Mutations in a nanobody directed at a trigger factor C-terminal domain-containing protein

The target is a trigger factor C-terminal domain-containing protein from Candidatus Saccharibacteria.

Target sequence: MEDAGNSFAASDKAMLEHFVDQLIDEKGINKTDRLRAELMEKVSDTVMTEILMNLPDYLLDKINAAYDENTASEELIEGIVRESGIDTETITKNALINFRESFLA

Starting nanobody, numbered sequentially rather than by an antibody scheme: EVQLVESGGGVVQPGGSLRLSCAASGFTAPPPFLYWYRQAAGIERELIARILGNGRRKYVDSVKGRFTISRDNSENTMYLQMNSLRAEDTGLYYCAAAILGLISLEPRTYWGQGTLVTVSS

Here is the predicted structure of the unmutated complex.
């Protein structure tokens, strides 16, 4: 639908960068490029994992088949998640809250 | 460093049982996808079972009712209980883990070295 300028990955990247910077500031530790990159990856993996675990099996099967057939793309994955109708905003928010609690503990 | 290490393979008679283990280390969180594959001589590696982080399971028809996949996230270990083994179950059994990140939608797949299962009298 709105791939130009509003792609799934681009929108999430900016949000995650802000979240990660805030976490490092709250923890009061040295902000390095390496730490930022490591946290970006961990948060990204955590959020996507929660999204995937909310999908019904037939849509997970579509994602797995697409990777097996080498036809996977950002557009395909985004379309599958949209087809599911799951509330990705709420899932993401809760995952970030839980990540923050774990990181600051 | 991420590592997957299989164990539990061996020689067993038809009708027998084996339990395979896959110990995972180096992951920051339990992988969303864990798999068992097998490879018989001269054949491409085939998926036989998968388990998600929430415990949801799926099997290929040839092992349904005989094999059970499970995981223990507290020990980062996945298991494959194999019952009623047949000669055609002979092969090298691999565990695999896949992680899909939100920013890059490229899956990162990690493989174990494999553990050999031989079903023969």
């Amino acid at each position: 639908m709105e791939d130009a300028g509003n792609s799934f990955a681009a929108s999430d990247k900016a949000m995650l960068e802000h979240f990660v910077d805030q976490l490092i500031d709250e923890k009061g530790i040295n902000k390095t490029d390496r730490l930022r990159a490591e946290l970006m990856e961990k948060v990204s993996d955590t959020v996507m994992t929660e999204i995937l675990m909310n999908l019904p099996d037939y849509l997970l099967d579509k994602i797995n088949a697409a990777y097996d057939e080498n036809t996977a793309s950002e557009e395909l994955i985004e379309g599958i998640v949209r087809e599911s109708g799951i509330d990705t905003e709420t899932i993401t928010k809760n995952a970030l809250i839980n990540f923050r609690e774990s990181f600051l503990a | 460093e991420v590592q997957l290490v299989e164990s539990g393979g061996g020689v067993v008679q038809p009708g027998g049982s084996l339990r395979l283990s896959c110990a995972a280390s180096g992951f920051t969180a339990p992988p969303p996808f864990l798999y068992w594959y097998r490879q018989a001589a001269g054949i491409e590696r085939e998926l036989i079972a998968r388990i998600l982080g929430n415990g949801r399971r799926k099997y290929v028809d040839s092992v349904k009712g005989r094999f059970t996949i499970s995981r223990d996230n507290s020990e980062n270990t996945m298991y494959l209980q194999m019952n009623s083994l047949r000669a055609e179950d002979t092969g090298l059994y691999y565990c695999a883990a896949a992680i899909l990140g939100l920013i890059s939608l490229e899956p990162r797949t990690y493989w174990g070295q494999g553990t050999l299962v031989t079903v023969s009298s």

Nothing here is measured; every structure and outcome is a computed prediction.

1. Phenylalanine in place of Leu105 leaves computed binding about the same. In the nanobody's CDR3, the leucine lies against target Phe8, Glu74 and Ile77, and its backbone hydrogen-bonds to Tyr67. The ring keeps those side-chain contacts and reaches target Met48 but loses the hydrogen bond, possibly an even trade. The starting design remains the running best.

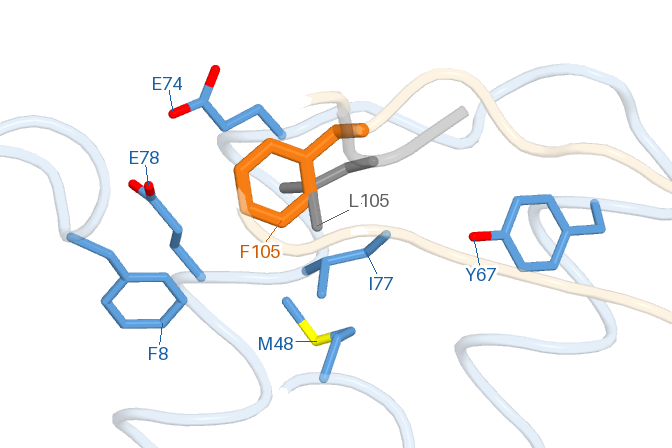
Phenylalanine (orange, new) in place of Leu105 (gray, old), with target Phe8, Met48, Tyr67, Glu74 and Ile77 in blue. Each close-up shows one of several predicted models, with close polar atoms joined by dashes; some don't hold up in repeat predictions, and the text doesn't count them.

2. With tyrosine in place of Arg50 and aspartate in place of Gly101, the variant is predicted to bind far worse. Arg50 in CDR2 forms a salt bridge with target Asp61 and a hydrogen bond to Asn64, while Gly101 in CDR3 grazes target Ser44, Asp45 and Met48. The variant cannot be placed reliably, so its contacts are unknown. Removing a positive charge and adding a negative one near acidic residues could both be costly.

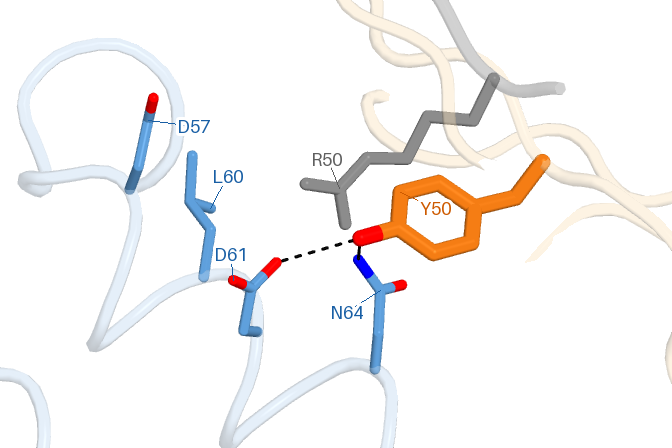
Tyrosine in place of Arg50, with target Asp57, Leu60, Asp61 and Asn64.

3. Serine in place of Arg108 has an essentially neutral predicted effect. The CDR3 arginine forms salt bridges with target Glu41 and Asp45, whereas serine holds no lasting contact. These bridges appear to add little net benefit, as is common when water competes for charged groups.

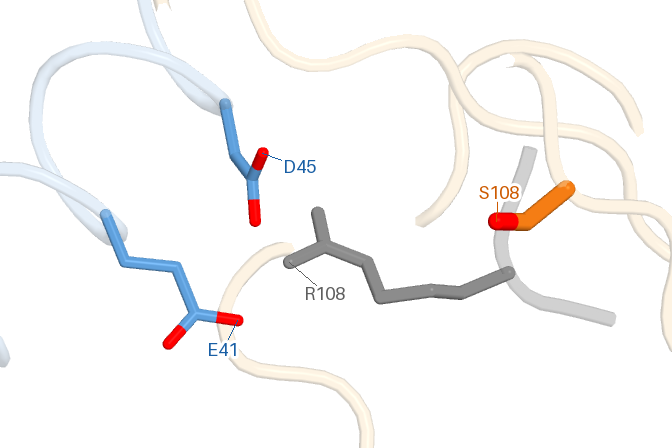
Serine in place of Arg108, with target Glu41 and Asp45.

4. Arginine in place of Pro107 outperforms the running best in silico by a wide margin. Proline at this CDR3 position only rests against target Tyr67. Arginine keeps that contact and adds a hydrogen bond to Asn64 and a salt bridge with Asp68 on the target. A long, positively charged side chain seems to suit this aromatic and acidic patch. The variant becomes the running best.

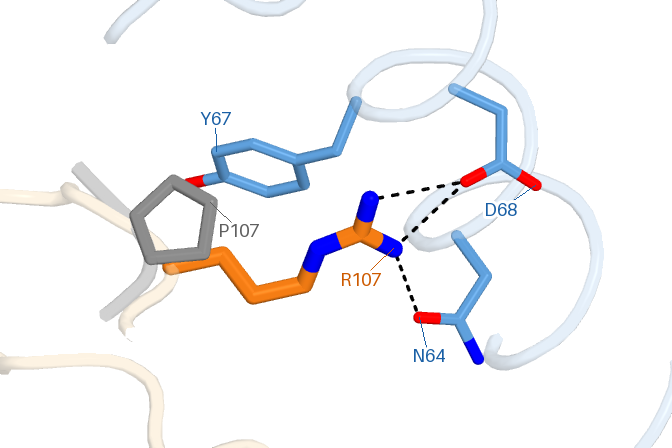
Arginine in place of Pro107, with target Asn64, Tyr67 and Asp68.

5. With arginine in place of the binder's Asn54, computed binding goes up. Both residues touch target Met53 from CDR2, but arginine also hydrogen-bonds to its backbone. Nearby, binder Tyr35 gains a hydrogen bond to target Asn64, and binder Leu52 settles against target Asp61 and Asn64, so the benefit may be partly indirect. Arg54 is carried forward with Arg107.

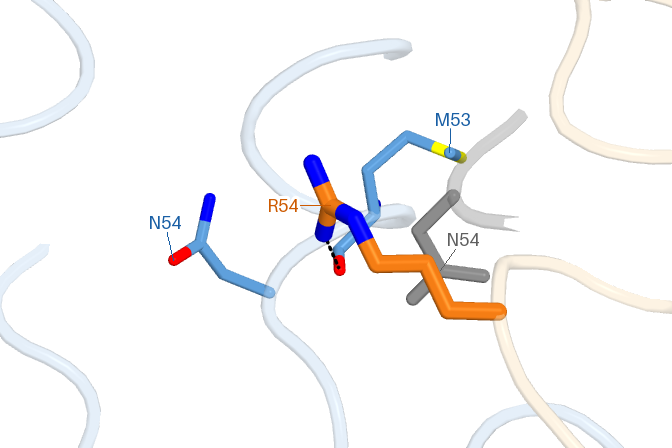
Arginine in place of binder Asn54, with the target's Met53 and Asn54.

6. Phenylalanine in place of Ile103 comes out level in the prediction. The CDR3 isoleucine meets target Asp12, Lys13 and Leu16, and its backbone hydrogen-bonds to Ser44. Phenylalanine gives up Asp12 and that bond while pressing against target Met40 and Ser44. The gains and losses may cancel, and Ile103 stays.

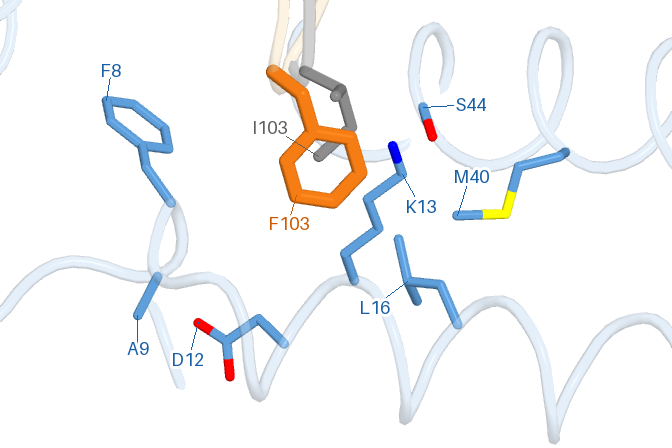
Phenylalanine in place of Ile103, with target Asp12, Lys13, Leu16, Met40 and Ser44.

7. The variant with lysine in place of Gly55 and asparagine in place of Arg56 is predicted to bind better. In the running best, both CDR2 residues only brush target Asp57. Lys55 finds no stable partner, but Asn56 sits against Asp57 and hydrogen-bonds to its backbone and to target Asp61. The contacts point to a good fit for the short amide, although neither mutation is tested alone. Both enter the running best.

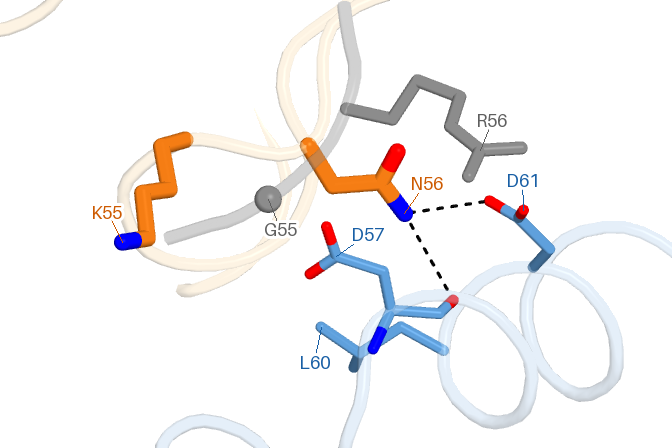
Lysine in place of Gly55 and asparagine in place of Arg56, with target Asp57, Leu60 and Asp61.

8. Threonine in place of Pro32, together with tyrosine in place of Arg107, underperforms in silico. Pro32 in CDR1 touches target Thr49 and Leu52, and threonine retains only the latter. Tyr107 stays against target Tyr67 but cannot form the salt bridge with Asp68, and binder Arg50 switches from target Asp61 to Asp68. Either the reduced packing or the lost charge could be responsible.

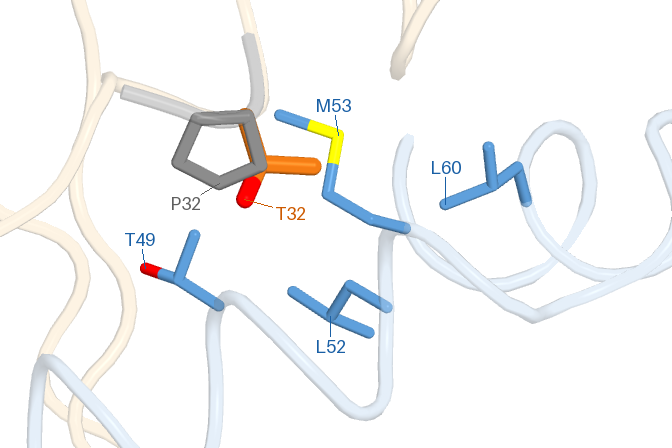
Threonine in place of Pro32, with target Thr49, Leu52, Met53 and Leu60.

9. Proline in place of the binder's Leu52 has a negative predicted effect. The CDR2 leucine covers target Leu60 and Asn64, while proline meets Asp61 instead. Binder Arg50 loses its salt bridge with Asp61, and binder Asn56 its bond to the backbone of target Asp57. Proline's constrained backbone may distort the loop that presents these residues.

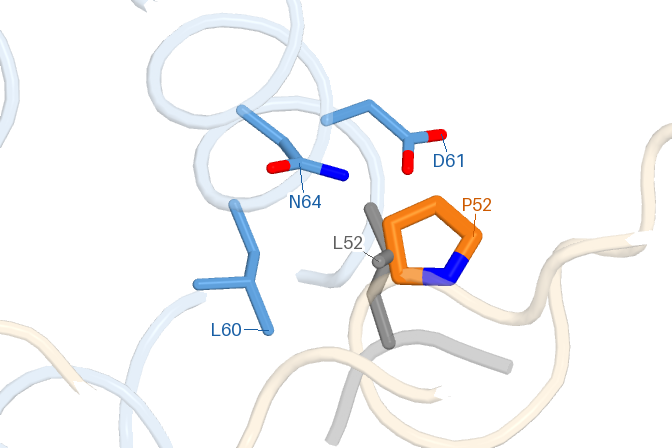
Proline in place of binder Leu52, with target Leu60, Asp61 and Asn64.

10. Valine in place of Ile103 makes no appreciable difference to computed binding. The smaller side chain lets go of target Asp12 and Leu16, but the contact with Lys13 and the backbone hydrogen bond to Ser44 persist. As phenylalanine is also tolerated, this position seems to accept hydrophobic residues of varied size.

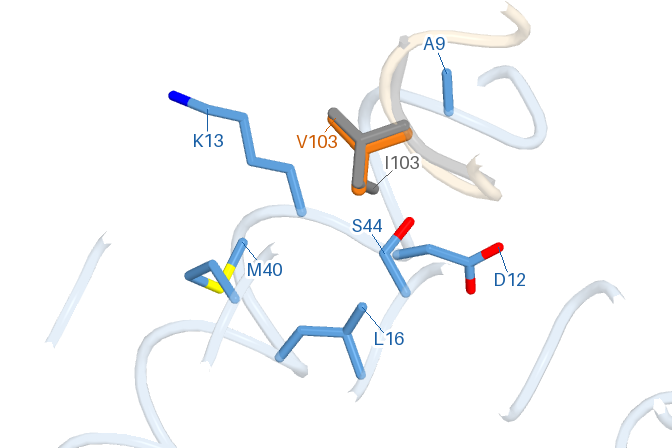
Valine in place of Ile103, with target Asp12, Lys13, Leu16 and Ser44.

11. Phenylalanine in place of Leu105, now on the current running best, is again predicted to bind about equally well. Here leucine touches target Glu74, whereas the ring also reaches Phe8, Ala9, Met48, Ile77 and Glu78 and preserves the backbone bond to Tyr67. Binder Leu102 loses its backbone-to-backbone hydrogen bond with target Ser44. Broader contact brings no evident gain, and leucine is retained.

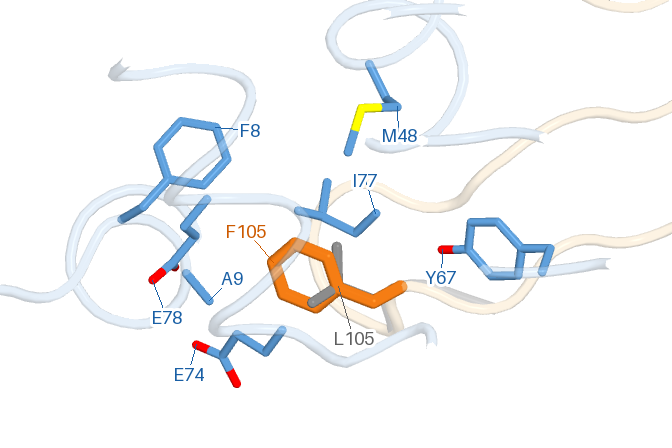
Phenylalanine in place of Leu105, with target Phe8, Ala9, Met48, Tyr67, Glu74, Ile77 and Glu78.

12. Lysine in place of Arg107 roughly matches the running best in silico. Lysine still lies along target Tyr67 but lacks the salt bridge with Asp68. That particular bridge therefore looks dispensable, and the advantage over proline may come from a long side chain carrying positive charge near an acidic surface. Arg107 stays.

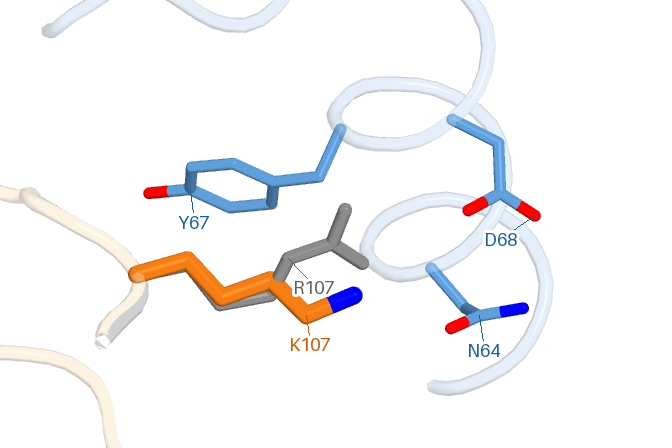
Lysine in place of Arg107, with target Asn64, Tyr67 and Asp68.

13. With histidine in place of Leu100 and tryptophan in place of Arg108, computed binding goes down. Histidine contacts the same target residues as the CDR3 leucine (Met48, Leu52 and Tyr67), while tryptophan forfeits the salt bridges and merely skims target Glu41. Since serine is tolerated at 108 in an earlier background, a polar histidine on a hydrophobic patch is a plausible cause, though a penalty from tryptophan's bulk cannot be excluded.

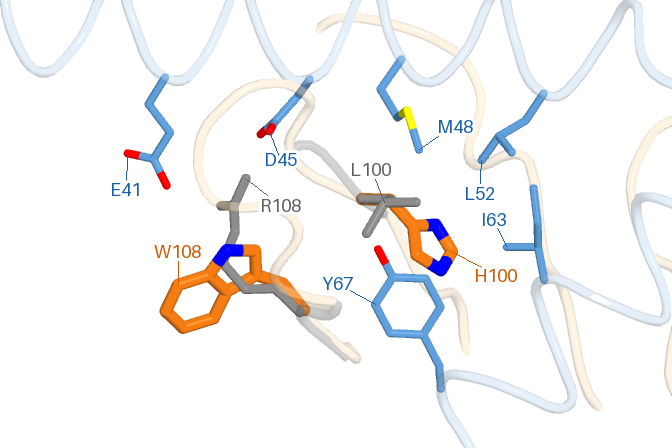
Histidine in place of Leu100 and tryptophan in place of Arg108, with target Glu41, Asp45, Met48, Leu52 and Tyr67.

14. Arginine in place of Pro32 comes out behind in the prediction. It keeps the contact with target Leu52 but exchanges Thr49 for Met53. A compact, rigid proline probably fits this uncharged stretch of helix better than a long, charged side chain, and may also help shape CDR1.

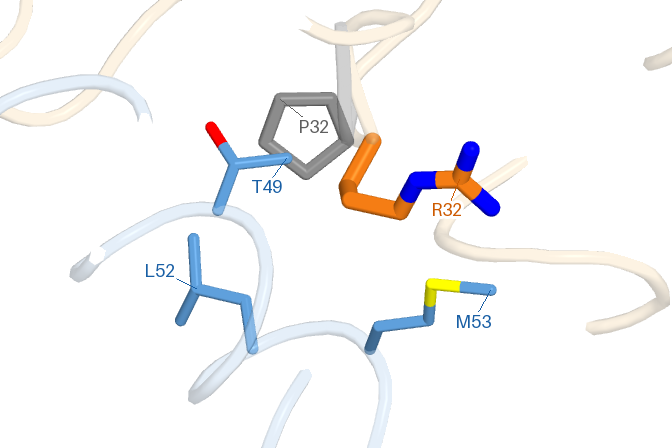
Arginine in place of Pro32, with target Thr49, Leu52 and Met53.

15. For aspartate in place of Tyr35 combined with asparagine in place of Arg107, the predicted effect is strongly negative. Tyr35 in CDR1 hydrogen-bonds to target Asn64, whereas aspartate makes no persistent contact. Asn107 keeps target Tyr67 but not the bridge to Asp68. Binder Phe33 also leaves target Leu52 and Leu60, and binder Arg50 loses its bridge to Asp61. A shift toward negative charge may unsettle this region, but the two mutations cannot be separated.

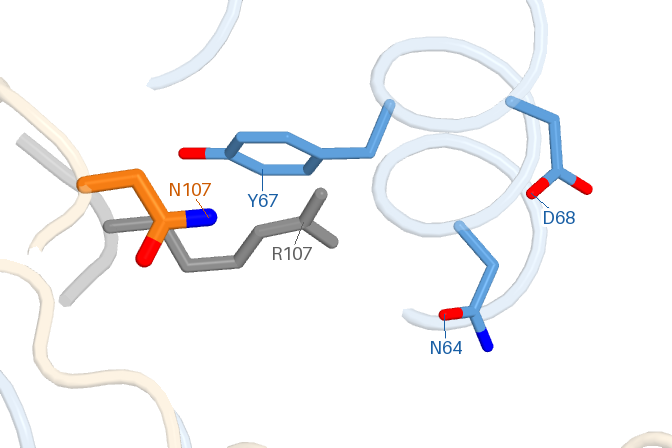
Asparagine in place of Arg107, with target Asn64, Tyr67 and Asp68.

16. Serine in place of Ala29 leaves predicted binding essentially unchanged. Either residue makes only glancing contact with target Thr46 and Thr49 from CDR1, and the added hydroxyl appears to find no partner there.

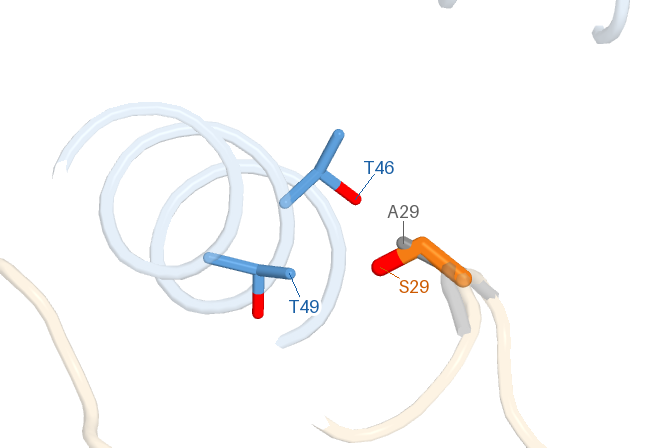
Serine in place of Ala29, with target Thr46 and Thr49.

17. Valine in place of Ile99 performs on a par with the running best in silico. The CDR3 isoleucine leans on target Asp45, which the shorter valine scarcely reaches. This contact between a hydrocarbon and an acidic side chain presumably contributes little.

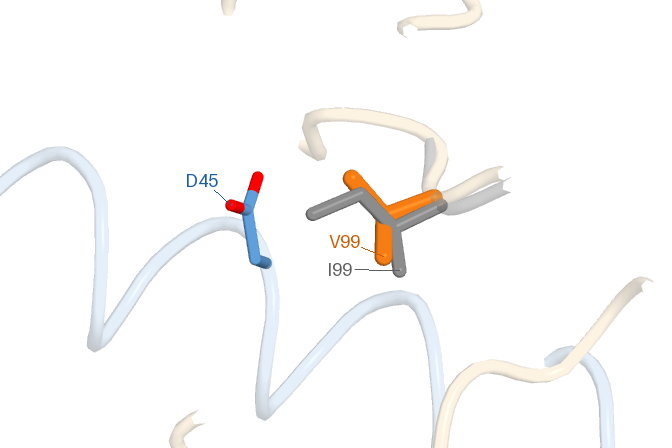
Valine in place of Ile99, with target Asp45.

18. Tyrosine in place of Gly101 is predicted to bind worse. Glycine lightly touches target Ser44, Asp45 and Met48, while tyrosine lies against Glu41 and Asp45 and hydrogen-bonds to Glu41. However, binder Ile103 loses target Leu16, and binder Arg108 no longer packs against Glu41. The ring may displace its neighbours at a cost that outweighs its own contacts.

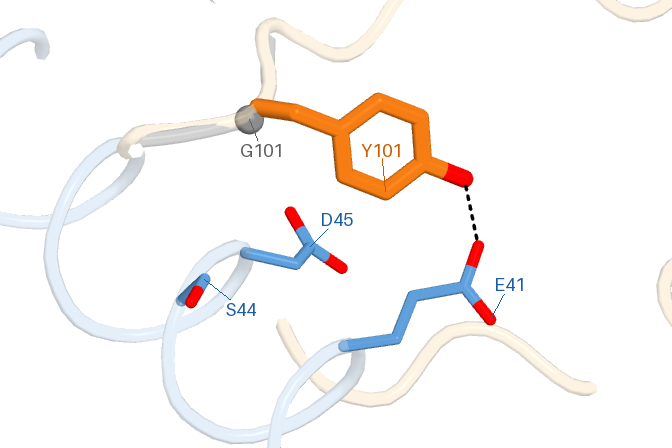
Tyrosine in place of Gly101, with target Glu41, Ser44 and Asp45.

19. With lysine in place of Arg108, computed binding holds roughly steady. Lysine reproduces the salt bridges with target Glu41 and Asp45, without arginine's close packing against Glu41. Together with the serine variant, this suggests a permissive position. The mutation is not carried forward.

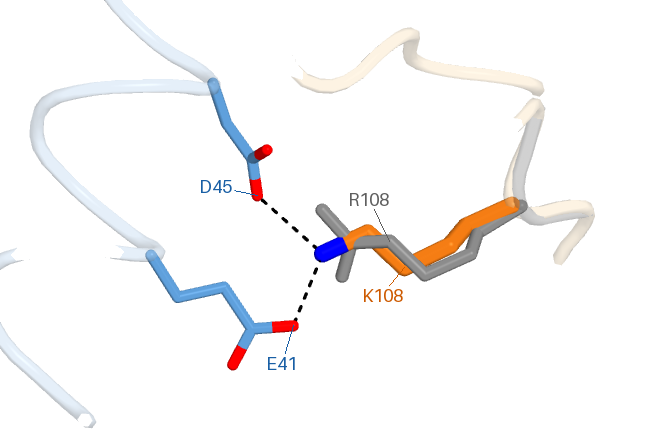
Lysine in place of Arg108, with target Glu41 and Asp45.

The best design overall is variant 7, which carries Arg54, Lys55, Asn56 and Arg107. It is predicted to bind far better than the starting nanobody, and its interface is modelled with confidence.

Final sequence: EVQLVESGGGVVQPGGSLRLSCAASGFTAPPPFLYWYRQAAGIERELIARILGRKNRKYVDSVKGRFTISRDNSENTMYLQMNSLRAEDTGLYYCAAAILGLISLERRTYWGQGTLVTVSS

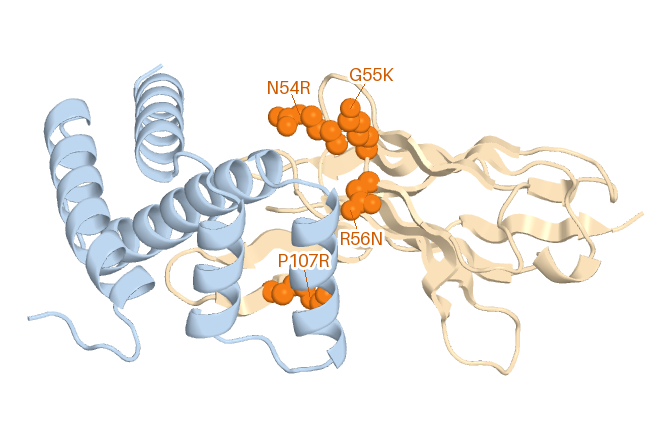
The whole final complex, with the target in pale blue, the binder in pale orange and side chains that differ from the start as orange spheres.

The predictions favor a binder whose CDR3 lays hydrophobic side chains across the target's helices. Binder Leu100 covers target Met48, Leu52 and Tyr67, and binder Leu102, never varied here, sits among target Phe8, Val47 and Met48 while bonding to Ser44 through its backbone. Glycine is favored between them at 101. Position 107 offers the clearest gain and prefers a long, positively charged side chain, arginine or lysine, beside target Tyr67.

Along the target surface from Met53 to Asn64, the predictions favor basic and hydrogen-bonding residues, supplied by binder Tyr35, Arg50, Arg54, Asn56 and Lys58. Binder Pro32, Phe33 and Leu52 provide the adjoining nonpolar contact. Binder positions 29, 99, 103 and 105 accept the modest changes tried without benefit, as does 108 with serine or lysine.

In the binder, the predictions disfavor proline at 52, arginine at 32 and a bulky ring at 101. On the less certain evidence of paired mutations, they also argue against a polar residue at 100, and against introducing aspartate while removing an arginine that faces this acidic surface, the pattern shared by the two largest predicted losses.